# Tuning a nanobody against a HicA family toxin

The surface covered by this nanobody joined stretches of helix with neighbouring loops, offering acidic and basic side chains, exposed backbone and a few nonpolar spots. It belonged to a bacterial HicA family toxin from a type II toxin-antitoxin system.

Target sequence: MITRRELESWLLREGAIRVKRADGHKHFSLRGHHVVVLGHGPQMLSATSLSLVMKQLEQAGYSREQLRREWAGRGS

Starting nanobody: QVQLQESGGGLEQPGGSLRLSCATSGVISSLNVVGWYRQAPGKQRELVATFRSDGSTTYADFVEGRFTISRDNAKNTVYLQMNGLRPEDTAVYYCHAFRRGSSGYSGDDYWGQGTQVTVSS

All structures here were predicted, and every verdict on binding was computed from them rather than measured. Residues are numbered sequentially along each chain, not by an antibody scheme. In each round, a script made changes to the template, meaning the best design so far.

## Round 1: D109Q

D109, in the binder's CDR3 loop, rested against target R31. Once D109Q was introduced, the binder was predicted to bind more loosely, and the starting design remained the template.

The variant could not be placed reliably on the target. Glutamine is longer than aspartate and uncharged, so it may have given up a useful attraction to the arginine.

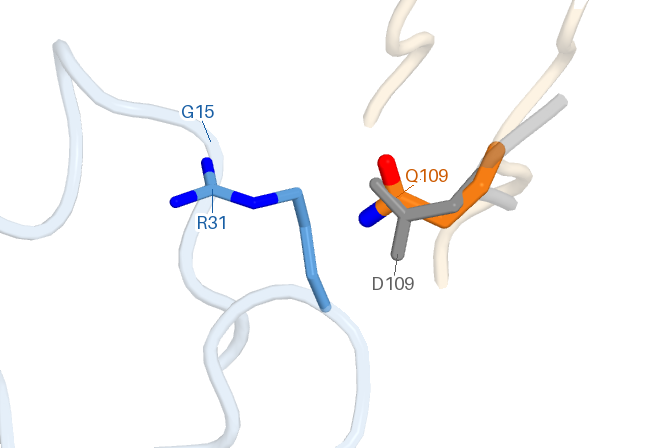
D109Q beside target G15 and R31, with the old side chain gray, the new one orange and target residues blue. These views use one predicted model apiece and draw its polar contacts as dashes; the description keeps to bonds found in a majority of the models.

## Round 2: T58S

T58, in CDR2, lay against target E70. The T58S variant was predicted to perform better than the template and replaced it.

S58 formed a hydrogen bond to target E70, and binder R52 no longer sat close to the like charge of target R13. Shedding threonine's methyl group may have let the hydroxyl turn toward the carboxylate.

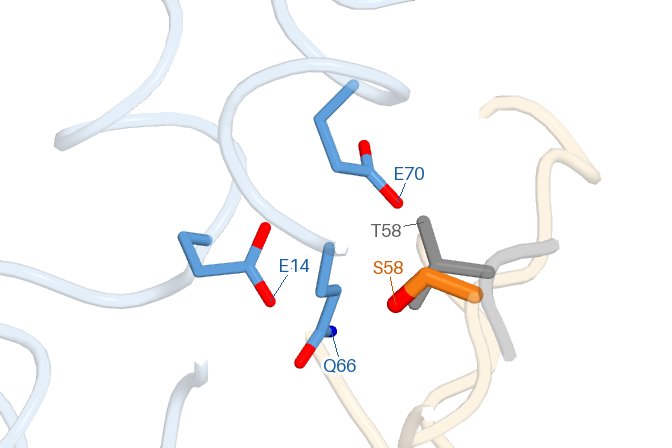
T58S with target E14, Q66 and E70.

## Round 3: Y59I

The backbone of CDR2 residue Y59 was hydrogen-bonded to target R69. Y59I left the modelled hold on the target tighter, and it joined T58S in the template.

I59 itself only grazed target Q66. Elsewhere, binder E64 gained a salt bridge with target R69, and binder H96 a hydrogen bond to target R31. The benefit was probably indirect, through a shift in how the binder sat.

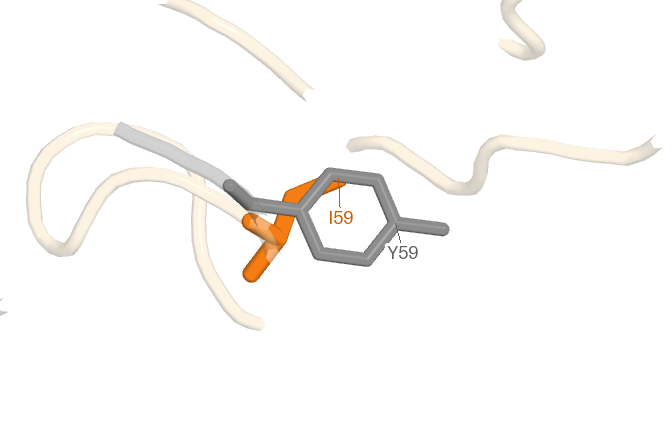
Y59I, with no target residue near enough to be drawn.

## Round 4: R52I, F98A and S106D

In CDR2, R52 formed salt bridges with target E14 and E70. In CDR3, F98 lay against target G15 and I17, while S106 brushed that same isoleucine. After R52I, F98A and S106D, predicted binding moved sharply downward, and the template was kept.

No dependable binding arrangement emerged. Losing either the positive charge or the aromatic ring could have been costly, but this round could not separate the changes.

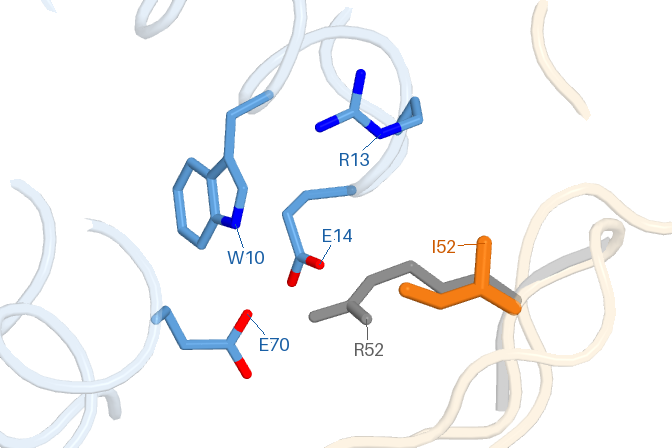
R52I overlaid on the template's pose, with target W10, R13, E14 and E70.

## Round 5: D54A, Y105W and S106I

CDR2 residue D54 lightly touched target R13. In CDR3, Y105 leaned on target R18 and K20, and S106 skimmed target I17. Together, D54A, Y105W and S106I were a large predicted step back and were discarded.

The complex was too uncertain to read contacts from. Removing an acid and adding nonpolar bulk may have suited this basic stretch of the target poorly.

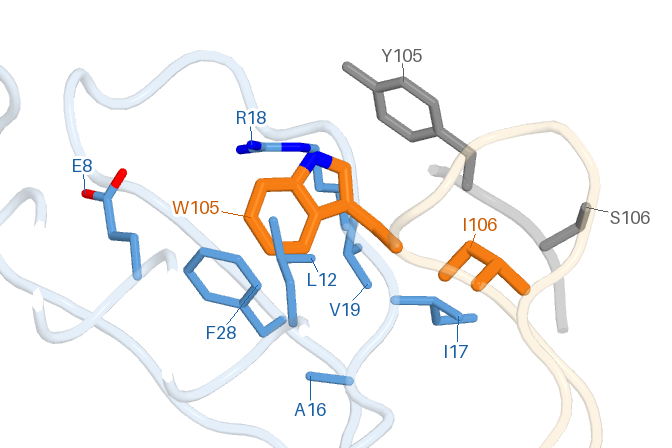
Y105W and S106I overlaid on the template's pose, near target residues including L12, I17 and R18.

## Round 6: N32S, S56A and F98V

N32 in CDR1 just reached target R13, S56 in CDR2 had no consistent partner, and F98 covered target G15 and I17. The variant carrying N32S, S56A and F98V was computed to be a severe regression, so the template stood.

It found no convincing position on the target. Valine may have been too short to replace the ring, though the other changes could also have contributed.

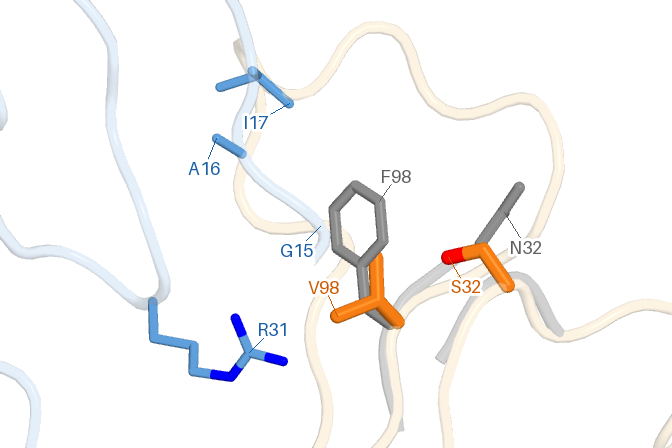
F98V and N32S overlaid on the template's pose, with target G15, A16, I17 and R31.

## Round 7: V33D, F98N and G104Y

CDR1 residue V33 sat against target E14. In CDR3, F98 contacted target G15 and I17, and G104 shared a backbone hydrogen bond with target R18. With V33D, F98N and G104Y in place, the binder was expected to bind far more loosely, and none was kept.

The prediction gave no trustworthy complex. Each change carried a plausible cost: an acid beside a glutamate, a polar group on a nonpolar patch, and bulk in place of flexible glycine.

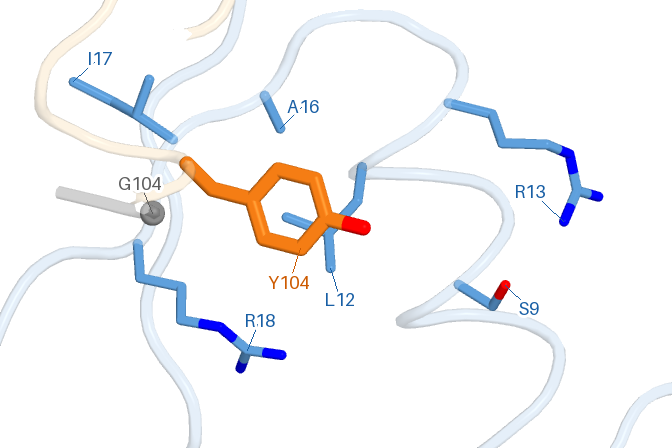
G104Y overlaid on the template's pose, near target residues including L12, R13 and R18.

## Round 8: R52N, S106G and G107A

Binder R52 paired with target E14 and E70, whereas CDR3 residues S106 and G107 made only glancing contact with target I17. R52N, S106G and G107A greatly reduced predicted engagement, leaving the template unchanged.

The binder's placement became uncertain. Loss of the arginine's charge was a natural suspect, although altered CDR3 flexibility could not be excluded.

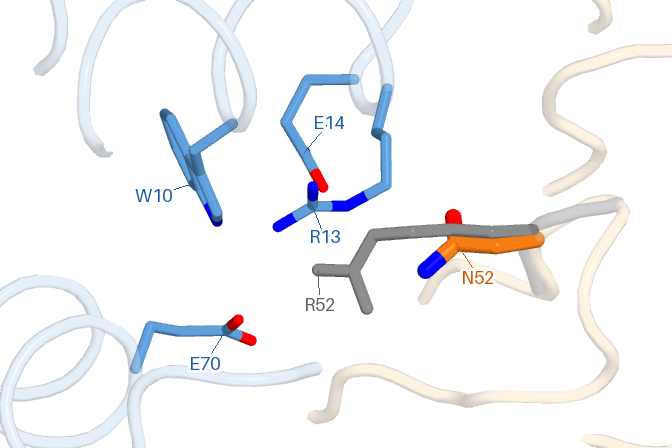
R52N overlaid on the template's pose, with target W10, R13, E14 and E70.

## Round 9: S58T, I59Y and D109N

Binder S58 was hydrogen-bonded to target Q66 and E70, I59 grazed target Q66, and D109 met target R31. S58T and I59Y restored the original CDR2, while D109N removed a charge from CDR3. The variant was predicted to perform far worse than the template and was dropped.

T58 touched target E70 without hydrogen bonding, while Y59 and N109 kept their predecessors' contacts. Binder E64 lost its salt bridge with target R69, and binder H96 its hydrogen bond to target R31. Undoing the earlier gains probably mattered, but the share due to D109N was unknown.

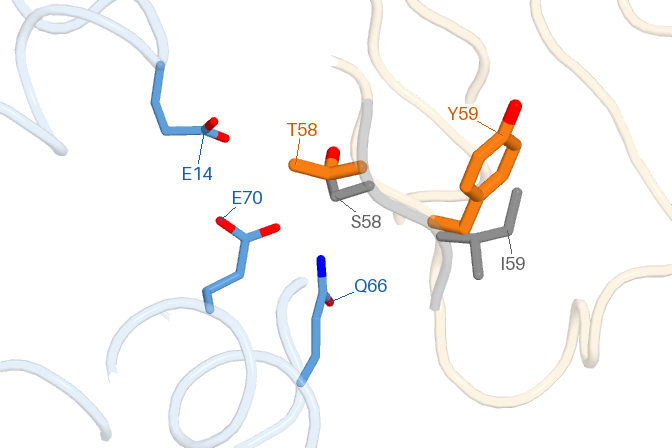
S58T and I59Y with target E14, Q66 and E70.

## Round 10: F98K

The ring of CDR3 residue F98 lay over target G15 and I17. F98K left the modelled grip much looser and was not retained.

The binder adopted a different pose, in which K98 pressed against target E14 and formed a salt bridge with it. That pairing apparently could not make up for the ring, a reminder that a new salt bridge need not mean a better interface.

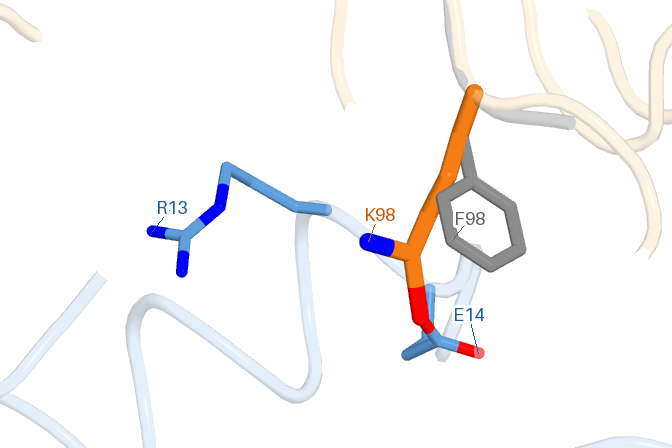
F98K with target R13 and E14, the template overlaid on the variant's pose.

## Round 11: R52N

CDR2 residue R52 bridged target E14 and E70. After R52N alone, predicted binding fell steeply, and the arginine stayed.

Again no reliable complex emerged, so this change was damaging even without its companions from round 8. Short, neutral asparagine presumably lacked the reach and charge to engage the glutamates.

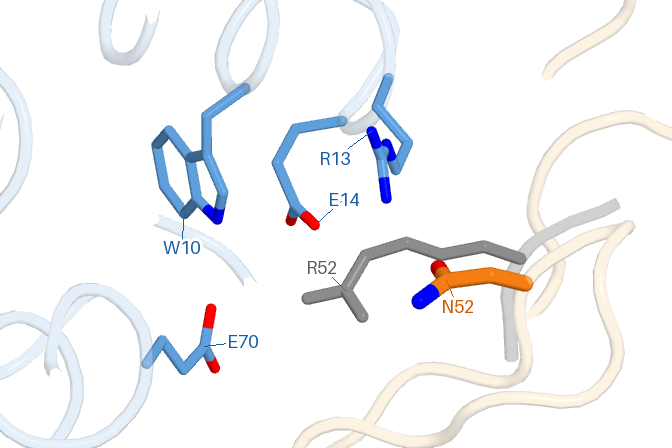
R52N with target W10, R13, E14 and E70.

## Round 12: F98Y

F98Y added a hydroxyl to the CDR3 ring that rested on target G15 and I17. It was a large predicted regression from the template and was set aside.

Y98 still lay on target G15 but no longer on target I17. The hydroxyl may have needed room or a polar partner, displacing the ring from the isoleucine.

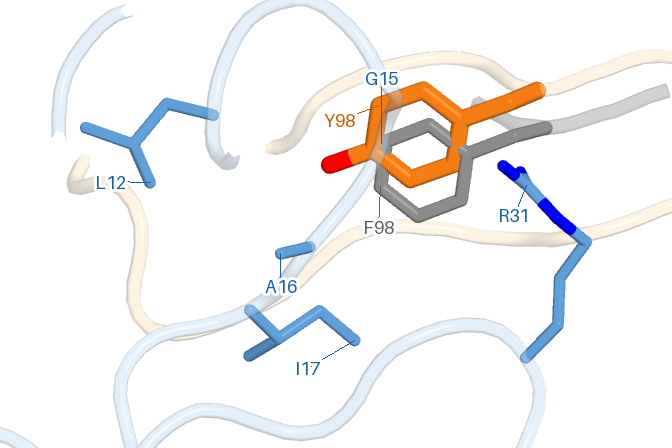
F98Y with target L12, G15, A16, I17 and R31.

## Round 13: F98H

F98H put a smaller, more polar ring where binder F98 met target G15 and I17. With histidine there, the binder was predicted to bind much more weakly, and the template kept phenylalanine.

H98 contacted target G15 and hydrogen-bonded to its backbone, but the packing against target I17 was gone. Lysine, tyrosine and histidine had all lost that contact, suggesting that the site favored a wholly nonpolar side chain.

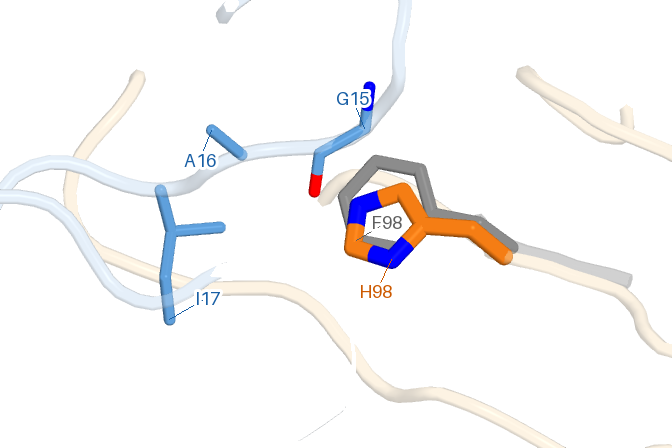
F98H with target G15, A16 and I17.

## Round 14: V33E

V33, in CDR1, nestled against target E14. V33E strongly reduced computed engagement and was not carried forward.

The binder moved to another pose, where E33 lay against target R21 in a salt bridge. Repulsion from target E14, or simply the longer side chain, may have disfavored the original arrangement.

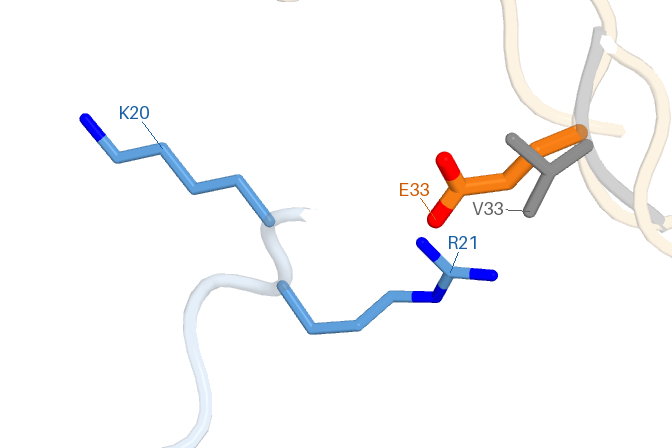
V33E with target K20 and R21, the template overlaid on the variant's pose.

## Round 15: N32Q, S103D and Y105D

CDR1 residue N32 brushed target R13. In CDR3, S103 had no lasting contact, and Y105 lay along target R18 and K20. The variant with N32Q, S103D and Y105D was predicted to outperform the template and took its place.

Q32 hydrogen-bonded to the backbone of target L12 and R13. D103 had no steady partner, and D105 only skimmed target I17 and R18. Binder D61 was no longer near the like charge of target E65, although target R31 lost its packing with binder Y37 and its hydrogen bond with binder H96.

Glutamine's extra reach may have helped, as may added negative charge near a basic target loop. No single change could be given the credit.

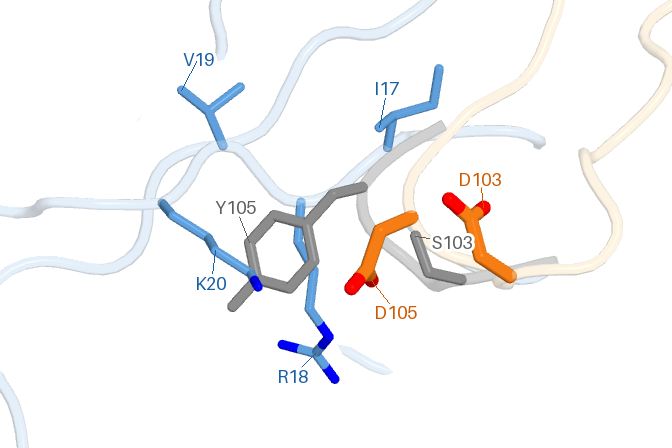
Y105D and S103D with target I17, R18, V19 and K20.

## Round 16: F98Y, R100K and D109Y

Within CDR3, F98 covered target G15 and I17, R100 hydrogen-bonded to the backbone of target L12 and A16, and D109 touched target R31. After F98Y, R100K and D109Y, modelled binding dropped far below that of the template, which was retained.

The variant had no well-defined placement. F98Y had already been costly alone, so this result said little about the other changes.

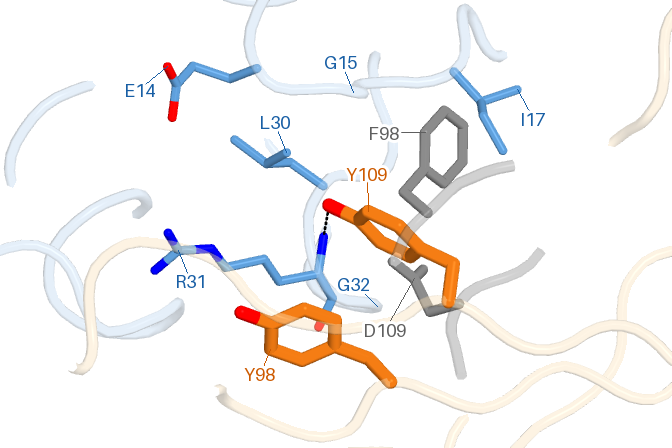
D109Y and F98Y near target residues including G15, I17 and R31.

## Round 17: S58K

CDR2 residue S58 was hydrogen-bonded to target E70. S58K was a major predicted setback, and serine stayed in the template.

Although lysine might have paired with the glutamate, no credible complex emerged. Since serine had also beaten threonine, limited space was a plausible explanation, perhaps compounded by repulsion from target R69.

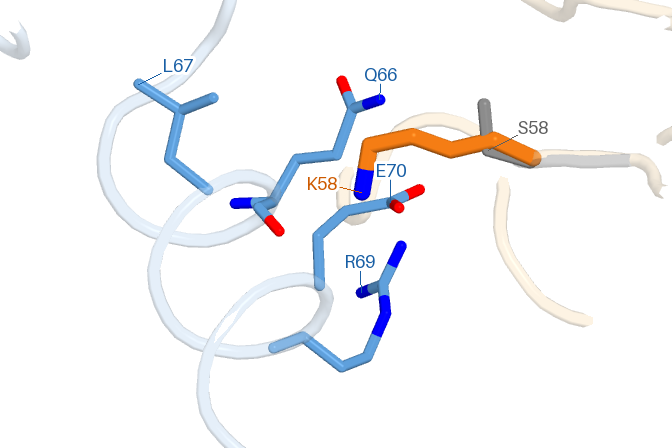
S58K overlaid on the template's pose, with target Q66, L67, R69 and E70.

## Round 18: S102G, D105Y and D109Q

In CDR3, S102 had no regular partner, D105 grazed target I17 and R18, and D109 rested on target R31. Once S102G, D105Y and D109Q were made, the binder was predicted to bind far more loosely, and the changes were rejected.

Y105 lay against target L12 and R18, and Q109 still met target R31. Binder Y37 and R52 gained packing against target R31 and E14, respectively. However, binder Q32 lost its hydrogen bond to the backbone of target L12, and framework residue Q44 lost those to the backbone of target E58 and Q59. These losses, along with the removed negative charges, may have outweighed the added packing.

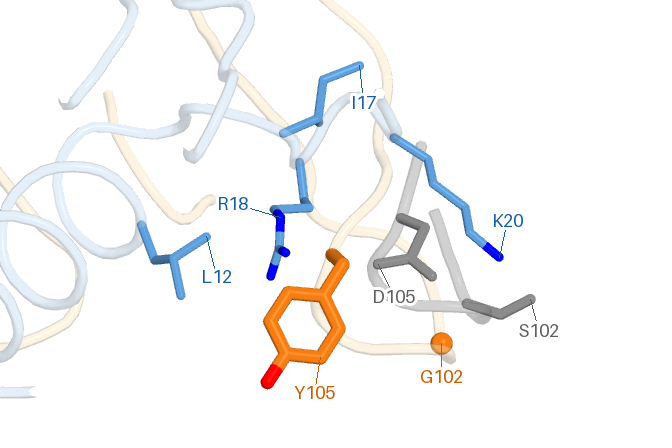
D105Y and S102G with target L12, I17, R18 and K20.

## The final design

The best design came from round 15 and carried N32Q, T58S, Y59I, S103D and Y105D. Its interface was modelled with confidence, and it was predicted to bind far better than the starting nanobody.

Final sequence: QVQLQESGGGLEQPGGSLRLSCATSGVISSLQVVGWYRQAPGKQRELVATFRSDGSTSIADFVEGRFTISRDNAKNTVYLQMNGLRPEDTAVYYCHAFRRGSDGDSGDDYWGQGTQVTVSS

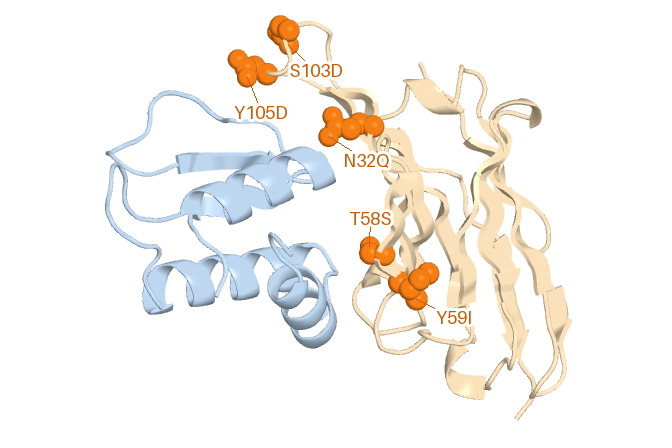
The whole final complex, with the target pale blue, the binder pale orange and side chains that differ from the start as orange spheres.

## What this target wanted from a binder

The predictions most clearly favored phenylalanine at binder position 98, over target G15 and I17, and arginine at 52, paired with target E14 and E70. They also preferred small, hydrogen-bonding serine at 58, isoleucine over tyrosine at 59, compact valine over glutamate at 33, and aspartate over glutamine at 109, beside target R31. Glutamine at 32 and aspartates at 103 and 105 were favored as a group.

Other modelled contacts were never tested in isolation. Binder R100, Q44 and L47 hydrogen-bonded to the target's backbone, while framework residues Y37, D61 and E64 made polar contacts with target R31, S63 and R69, respectively.

The predictions argued against adding polarity at binder position 98, removing the charge at 52 or 109, placing an acid at 33, or enlarging 58. They favored preserving the nonpolar ring and the arginine's salt bridges while refining the contacts around them.